Fitting a nanobody to an acidic patch on a lipoyl-binding domain

A protein surface that mixes carboxylates with small hydrophobic groups poses a double problem. A binder must cover the nonpolar parts while offering something to each charged group it takes out of water. The site considered here, on a lipoyl-binding domain-containing protein from Diacronema lutheri, is such a surface: short strands bearing valine, glutamate and aspartate lie beside a loop carrying histidine and lysine.

The target sequence is: MRRVLARRWLGPSRPGHAARAFASFTVDTPYISESVPLADGVLGVIEELRVAPGDLVKEGTVVAVVDTHKAALEVRSPAAGKVVRILVNVGDEIQERKPVMEVDGP

The starting nanobody is: QVQLVETGGGLVQAGGSLRLSCATSGFTLSENIGGWYRQAPGKERELVASIFRSGATNYADSVKGRFTISRDNAKNTISLEMNSLKPDDTAVYYCNIRQYVGGFVDNWGQGTQVTVSS

This is the structural model for those sequences.
């Protein structure tokens, strides 16, 4: 009496399941400055980070706060996703339209 | 022990110029945000100009193109050059240093009066 043990290679699945590429995106500081001859486009200082890598966000989730010296400005995610990495530190000076984090879309 | 002392205010005709100076002590200016605020009677204090640690600057819309903030780290001074002055610029002007230590702490001078006559 002999048992036949067959090892199966667990090769990659193909095809019939197209993995949907998640749209990765950055959450950027907003554009709010008006140009004048002497304007530099500086937004302010990163006052707070409200998310960490691995956190889930939705559209409109506040992920960071920037102190513009005039007021606190909330930086919001434009879409749902999972935070991959933080690109800035609290205390960093940052300009308009600069990435503060990377997010993988749904 | 920190100090901020403003000088250079006064009375000027519309269209004229003034230069405000803020002598500071107890700060390293390159490590902090500097700025000028102003307060007219019956109004809230408003930001006029900022100079960030990097040297980058921002201005209130009402003063863009007319006012210039500058900083001399070696002399520990923050200055505001004000050109094309208007009666609406009449206010007490305050020097400000904002320090970040886990949150921010504002430091203020005593203020200097600027009066612009029509």
């Amino acid at each position: 009496m002999r048992r036949v043990l067959a090892r199966r290679w667990l090769g990659p699945s193909r095809p019939g399941h197209a993995a949907r590429a998640f749209a990765s995106f950055t959450v950027d500081t907003p554009y709010i400055s008006e140009s004048v001859p002497l304007a530099d486009g500086v937004l302010g200082v990163i006052e707070e980070l409200r998310v960490a890598p691995g956190d889930l966000v939705k559209e409109g989730t506040v992920v960071a706060v920037v102190d513009t010296h005039k007021a606190a400005l909330e930086v919001r995610s434009p879409a749902a996703g999972k935070v991959v990495r933080i690109l800035v530190n609290v205390g960093d000076e940052i300009q308009e339209r600069k990435p503060v984090m990377e997010v993988d879309g749904p | 022990q920190v100090q901020l002392v403003e000088t250079g205010g006064g009375l000027v005709q519309a269209g004229g110029s003034l230069r405000l100076s803020c002598a500071t002590s107890g700060f390293t200016l390159s490590e902090n945000i500097g700025g000028w605020y102003r307060q007219a009677p019956g109004k809230e204090r408003e930001l006029v100009a900022s100079i960030f640690r990097s040297g980058a600057t921002n201005y209130a819309d009402s003063v863009k193109g007319r006012f210039t903030i500058s900083r001399d780290n070696a002399k520990n001074t923050i200055s505001l050059e004000m050109n094309s002055l208007k009666p609406d610029d009449t206010a007490v002007y305050y020097c400000n240093i904002r320090q970040y230590v886990g949150g921010f702490v504002d430091n203020w001078g005593q203020g200097t009066q600027v009066t612009v006559s029509s």

All structures and changes in binding are computed by a model that assesses predicted interfaces, and none is measured. Residues are numbered sequentially along each chain, without an antibody numbering scheme. Each variant is made from, and compared with, the parent sequence, meaning the best design so far.

Ala56Met, in the binder's CDR2 loop, gives a variant far less likely to bind, by the model. The alanine rests against target Val42, whereas with methionine the complex cannot be placed reliably. Both side chains are nonpolar, so the longer one may simply lack room.

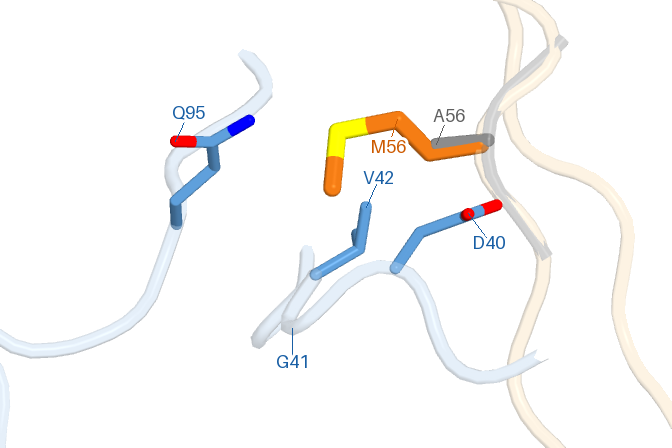
Ala56Met laid onto the parent's pose near target Val42, with the old side chain gray, the new one orange and target residues blue. Here and below, any dashes link polar atoms that lie close in one sampled model; the text follows the consensus of the predictions, so the two can differ.

With Ala56Tyr, the predicted chance of binding also falls steeply, and no dependable arrangement emerges. That both a flexible chain and a rigid ring fare badly suggests that the space beside target Val42 suits something as small as a methyl group.

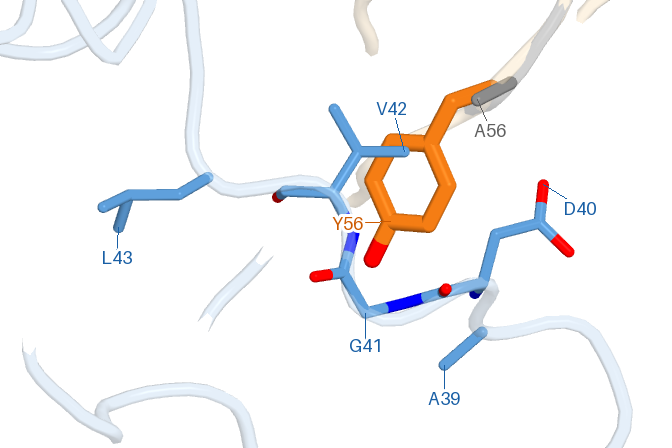
Ala56Tyr laid onto the parent's pose beside target Ala39 to Leu43.

Asn58Asp, also in CDR2, makes modelled binding much less likely. The asparagine hydrogen-bonds to the backbone of target Val42; the aspartate variant has no trustworthy pose. Shape is nearly conserved, so the probable cause is exchanging an amide, which can donate hydrogen bonds, for a negative charge that cannot.

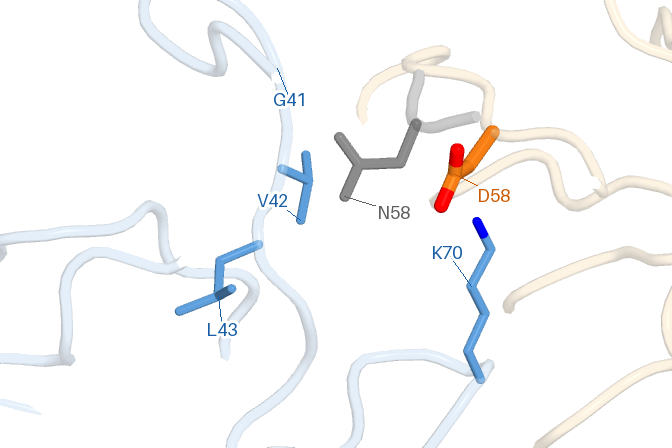
Asn58Asp with target Gly41, Val42, Leu43 and Lys70.

The model rates the CDR2 replacement Phe52Arg far less likely to bind. The phenyl ring lies over target Val42, Gly44 and Glu93, and with arginine the docking becomes uncertain. A positive charge might seem to suit the glutamate, but it apparently cannot replace a flat nonpolar face.

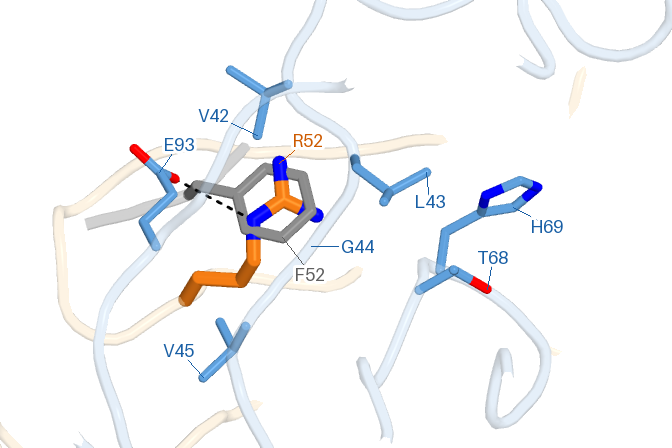
Phe52Arg among target Val42, Gly44, Val45, His69 and Glu93.

In CDR3, Arg98Thr sharply lowers the predicted likelihood of binding. The arginine forms a salt bridge with target Asp67 and leans against both that residue and His69. Threonine has neither the charge nor the reach, which may be why the model cannot settle on a complex.

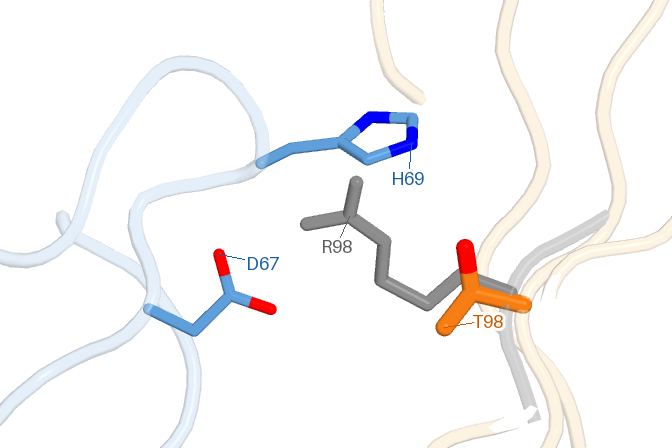
Arg98Thr laid onto the parent's pose near target Asp67 and His69.

Arg53Trp, in CDR2, is likewise much less likely to bind in the calculation. The arginine hydrogen-bonds to the backbone of target Gly91 and engages Glu93 through packing, a salt bridge and its own backbone. No reliable pose is found with tryptophan, whose bulk presumably cannot make up for the lost charge.

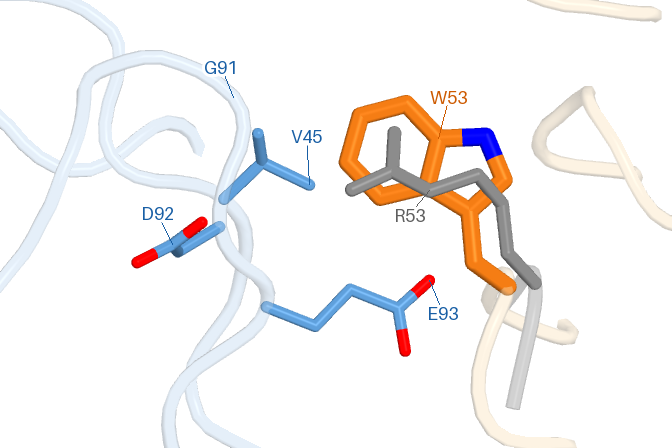
Arg53Trp laid onto the parent's pose near target Val45, Gly91, Asp92 and Glu93.

At the next position, Ser54Val leaves the binder far less likely to bind, by the model. Serine hydrogen-bonds to target Glu93 through both its hydroxyl and its backbone, while the valine variant cannot be positioned with confidence. A branched hydrocarbon would probably crowd the carboxylate while depriving it of a donor.

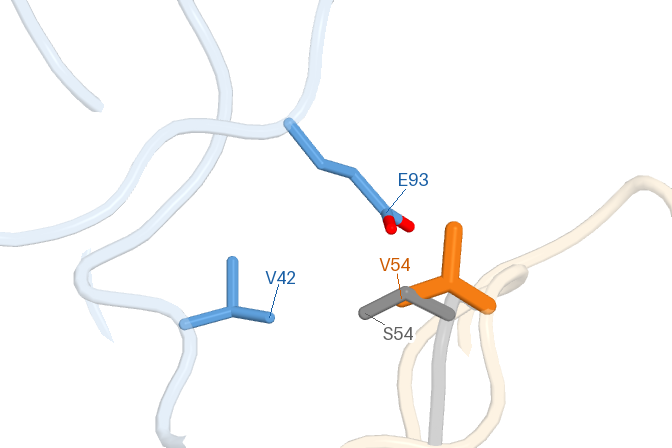
Ser54Val with target Val42 and Glu93.

Phe52Lys brings a large drop in the computed chance of binding and leaves the orientation unresolved. Like arginine, lysine puts a flexible, charged chain where the ring covered target Val42 and Gly44. The shared outcome suggests that nearness to Glu93 is not enough reason to place a cation here.

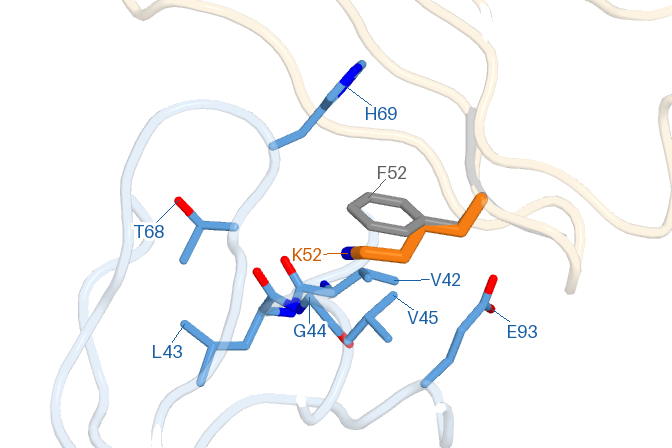
Phe52Lys laid onto the parent's pose near target Val42, Gly44, Val45, His69 and Glu93.

For Ser50Gln, in CDR2, the prediction is that binding is much less likely. The serine sits against target His69 and hydrogen-bonds to it. Glutamine can also form hydrogen bonds, yet yields no convincing complex, perhaps because it is too long for so close a contact.

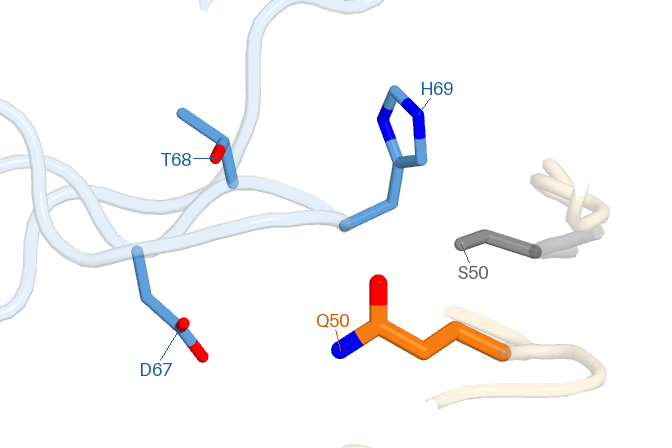
Ser50Gln with target Asp67, Thr68 and His69.

Gly35Val, in CDR1, is far less likely to bind according to the model. Glycine only grazes target His69, and the valine variant has no well-defined pose. So faint a contact explains little; valine may take space the histidine needs, or disturb the nanobody's own packing.

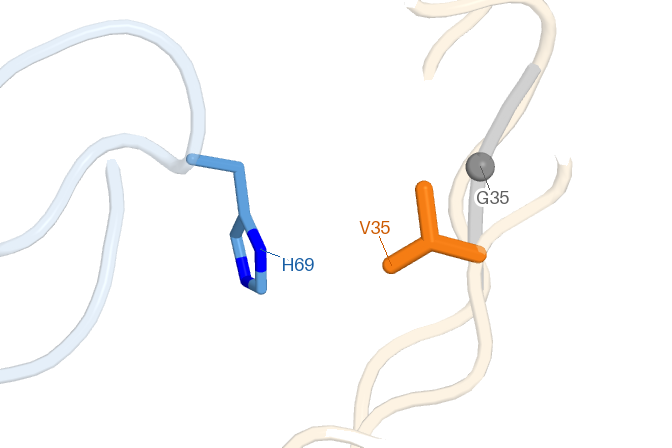
Gly35Val next to target His69.

The CDR3 replacement Tyr100Ile greatly reduces the modelled likelihood of binding. Tyrosine lies against target Val45 and Asp67 and hydrogen-bonds to the aspartate. With isoleucine the placement is unreliable, suggesting that hydrophobicity alone cannot stand in for a ring with a polar tip. The starting design is still the parent sequence.

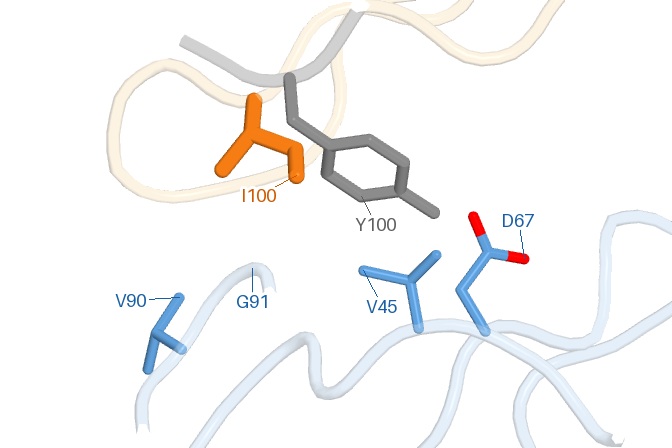
Tyr100Ile with target Val45, Asp67, Val90 and Gly91.

Phe104Arg, also in CDR3, is more likely to bind, by the model. Phenylalanine only brushes target Glu47 and Asp67, whereas arginine settles against Glu47, plausibly because a cation suits this acidic corner.

The pose also shifts. Binder Phe52 now touches target His69, binder Asn58 hydrogen-bonds to the backbone of target Thr68, and the backbone of binder Tyr59 bonds to target Lys70. In exchange, binder Ile33 leaves target Val45, and binder Tyr37 and Asn96 lose their hydrogen bonds to target His69. The gain may therefore owe something to the whole rearrangement. This variant becomes the parent sequence.

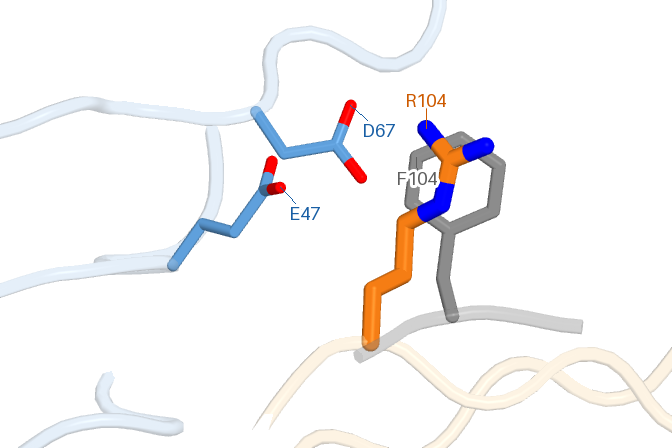
Phe104Arg with target Glu47 and Asp67.

On that background, Tyr59Trp in CDR2 raises the predicted likelihood of binding. The backbone hydrogen bond to target Lys70 survives, and the larger indole ring adds contact with target Leu38. Covering this nonpolar side chain is the likely benefit. The replacement is carried forward, so the parent sequence now holds both Arg104 and Trp59.

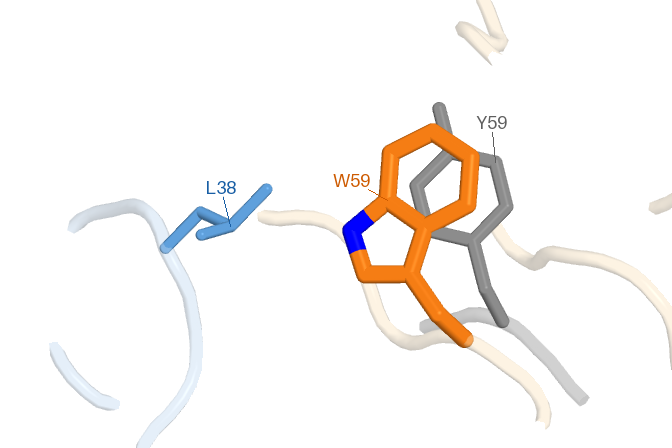
Tyr59Trp beside target Leu38.

Tyr100His is much less likely to bind than this parent, by the model. Tyrosine by now spans target Val45, Glu47, Asp67 and Gly91, with hydrogen bonds to Asp67 and His69. Histidine keeps only the packing on Val45 and the bond to Asp67, although binder Ile33 regains Val45. The smaller ring seems unable to bridge the whole patch.

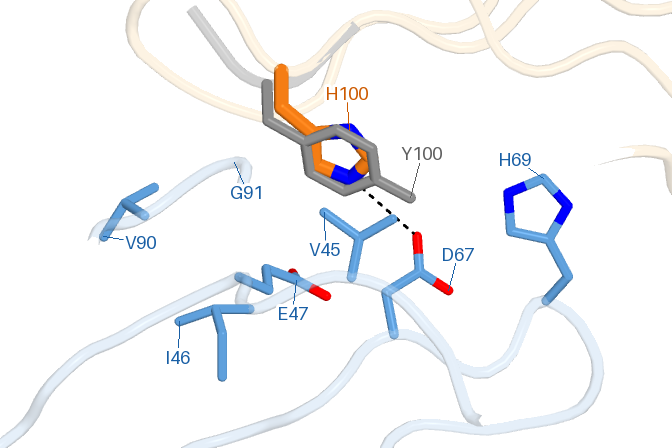
Tyr100His among target Val45, Glu47, Asp67, His69 and Gly91.

With Tyr100Asp, the computed chance of binding again falls far below the parent's. The ring's contacts give way to a carboxylate close to target Glu47 and Asp67, where like charges should repel. Binder Ile33, Tyr37 and Asn96 recover their starting contacts, while the links from binder Phe52, Asn58 and Trp59 to target His69, Thr68 and Lys70, respectively, disappear. Taken with isoleucine and histidine, this points to a need for both tyrosine's reach and its hydroxyl.

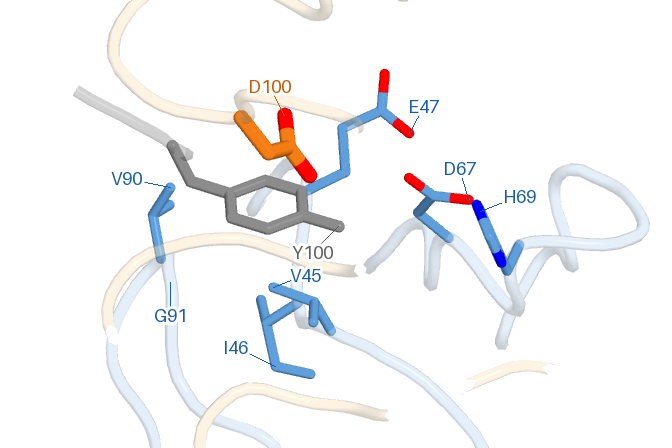
Tyr100Asp among target Val45, Glu47, Asp67, His69 and Gly91.

The model finds Phe52Gln far less likely to bind. In the parent, the ring covers target Val42, Gly44, Val45, His69 and Glu93; with glutamine no credible complex is predicted. Because glutamine is neutral, charge alone cannot explain the results at this position. What arginine, lysine and glutamine all lack is a broad aromatic face.

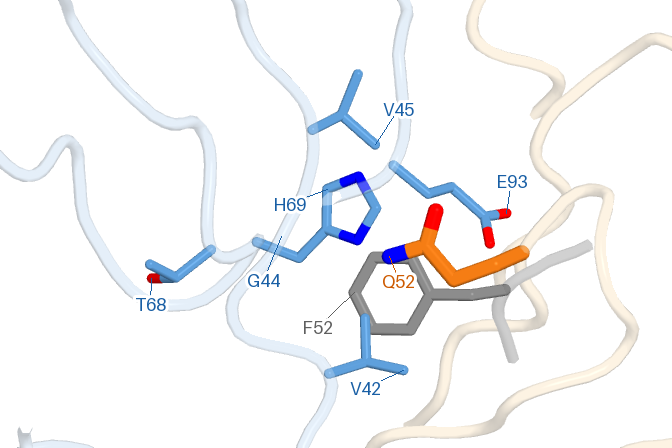
Phe52Gln among target Val42, Gly44, Val45, His69 and Glu93.

The best design overall is Phe104Arg + Tyr59Trp: QVQLVETGGGLVQAGGSLRLSCATSGFTLSENIGGWYRQAPGKERELVASIFRSGATNWADSVKGRFTISRDNAKNTISLEMNSLKPDDTAVYYCNIRQYVGGRVDNWGQGTQVTVSS

By the model it is far more likely to bind than the starting nanobody, although its interface is predicted with only moderate confidence. In this complex, binder Arg104 also forms a salt bridge with target Asp67, and the framework's Asp61 forms one with target Lys70.

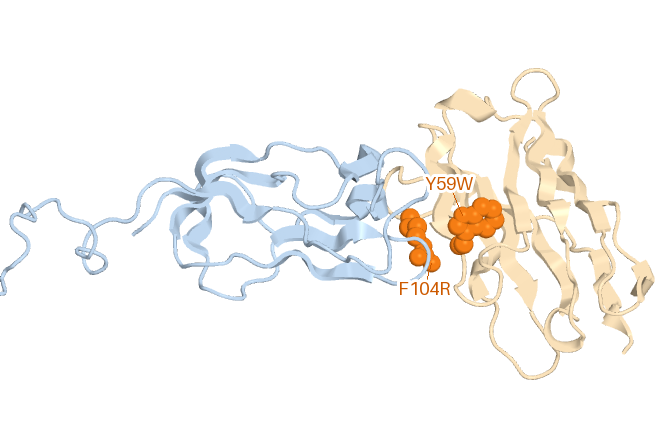
The whole final complex, with the target pale blue, the binder pale orange and the side chains that differ from the start as orange spheres.

The predictions favor a binder that meets this target's acids with cations and hydrogen-bond donors. Arg53 and Ser54 serve target Glu93, while Arg98, Tyr100 and Arg104 serve the patch around target Asp67 and Glu47. They also favor aromatic rings over the nonpolar surfaces: Phe52 across target Val42 to Val45, Tyr100 against Val45, and Trp59 on Leu38. Small residues are preferred where the chains appear to meet closely, with Gly35 and Ser50 at target His69 and Ala56 at target Val42. The changes to avoid are extra bulk at those positions, negative charge at binder positions 58 and 100, loss of the charge or hydroxyl facing a target carboxylate, and exchanging the ring at position 52 for a flexible polar chain.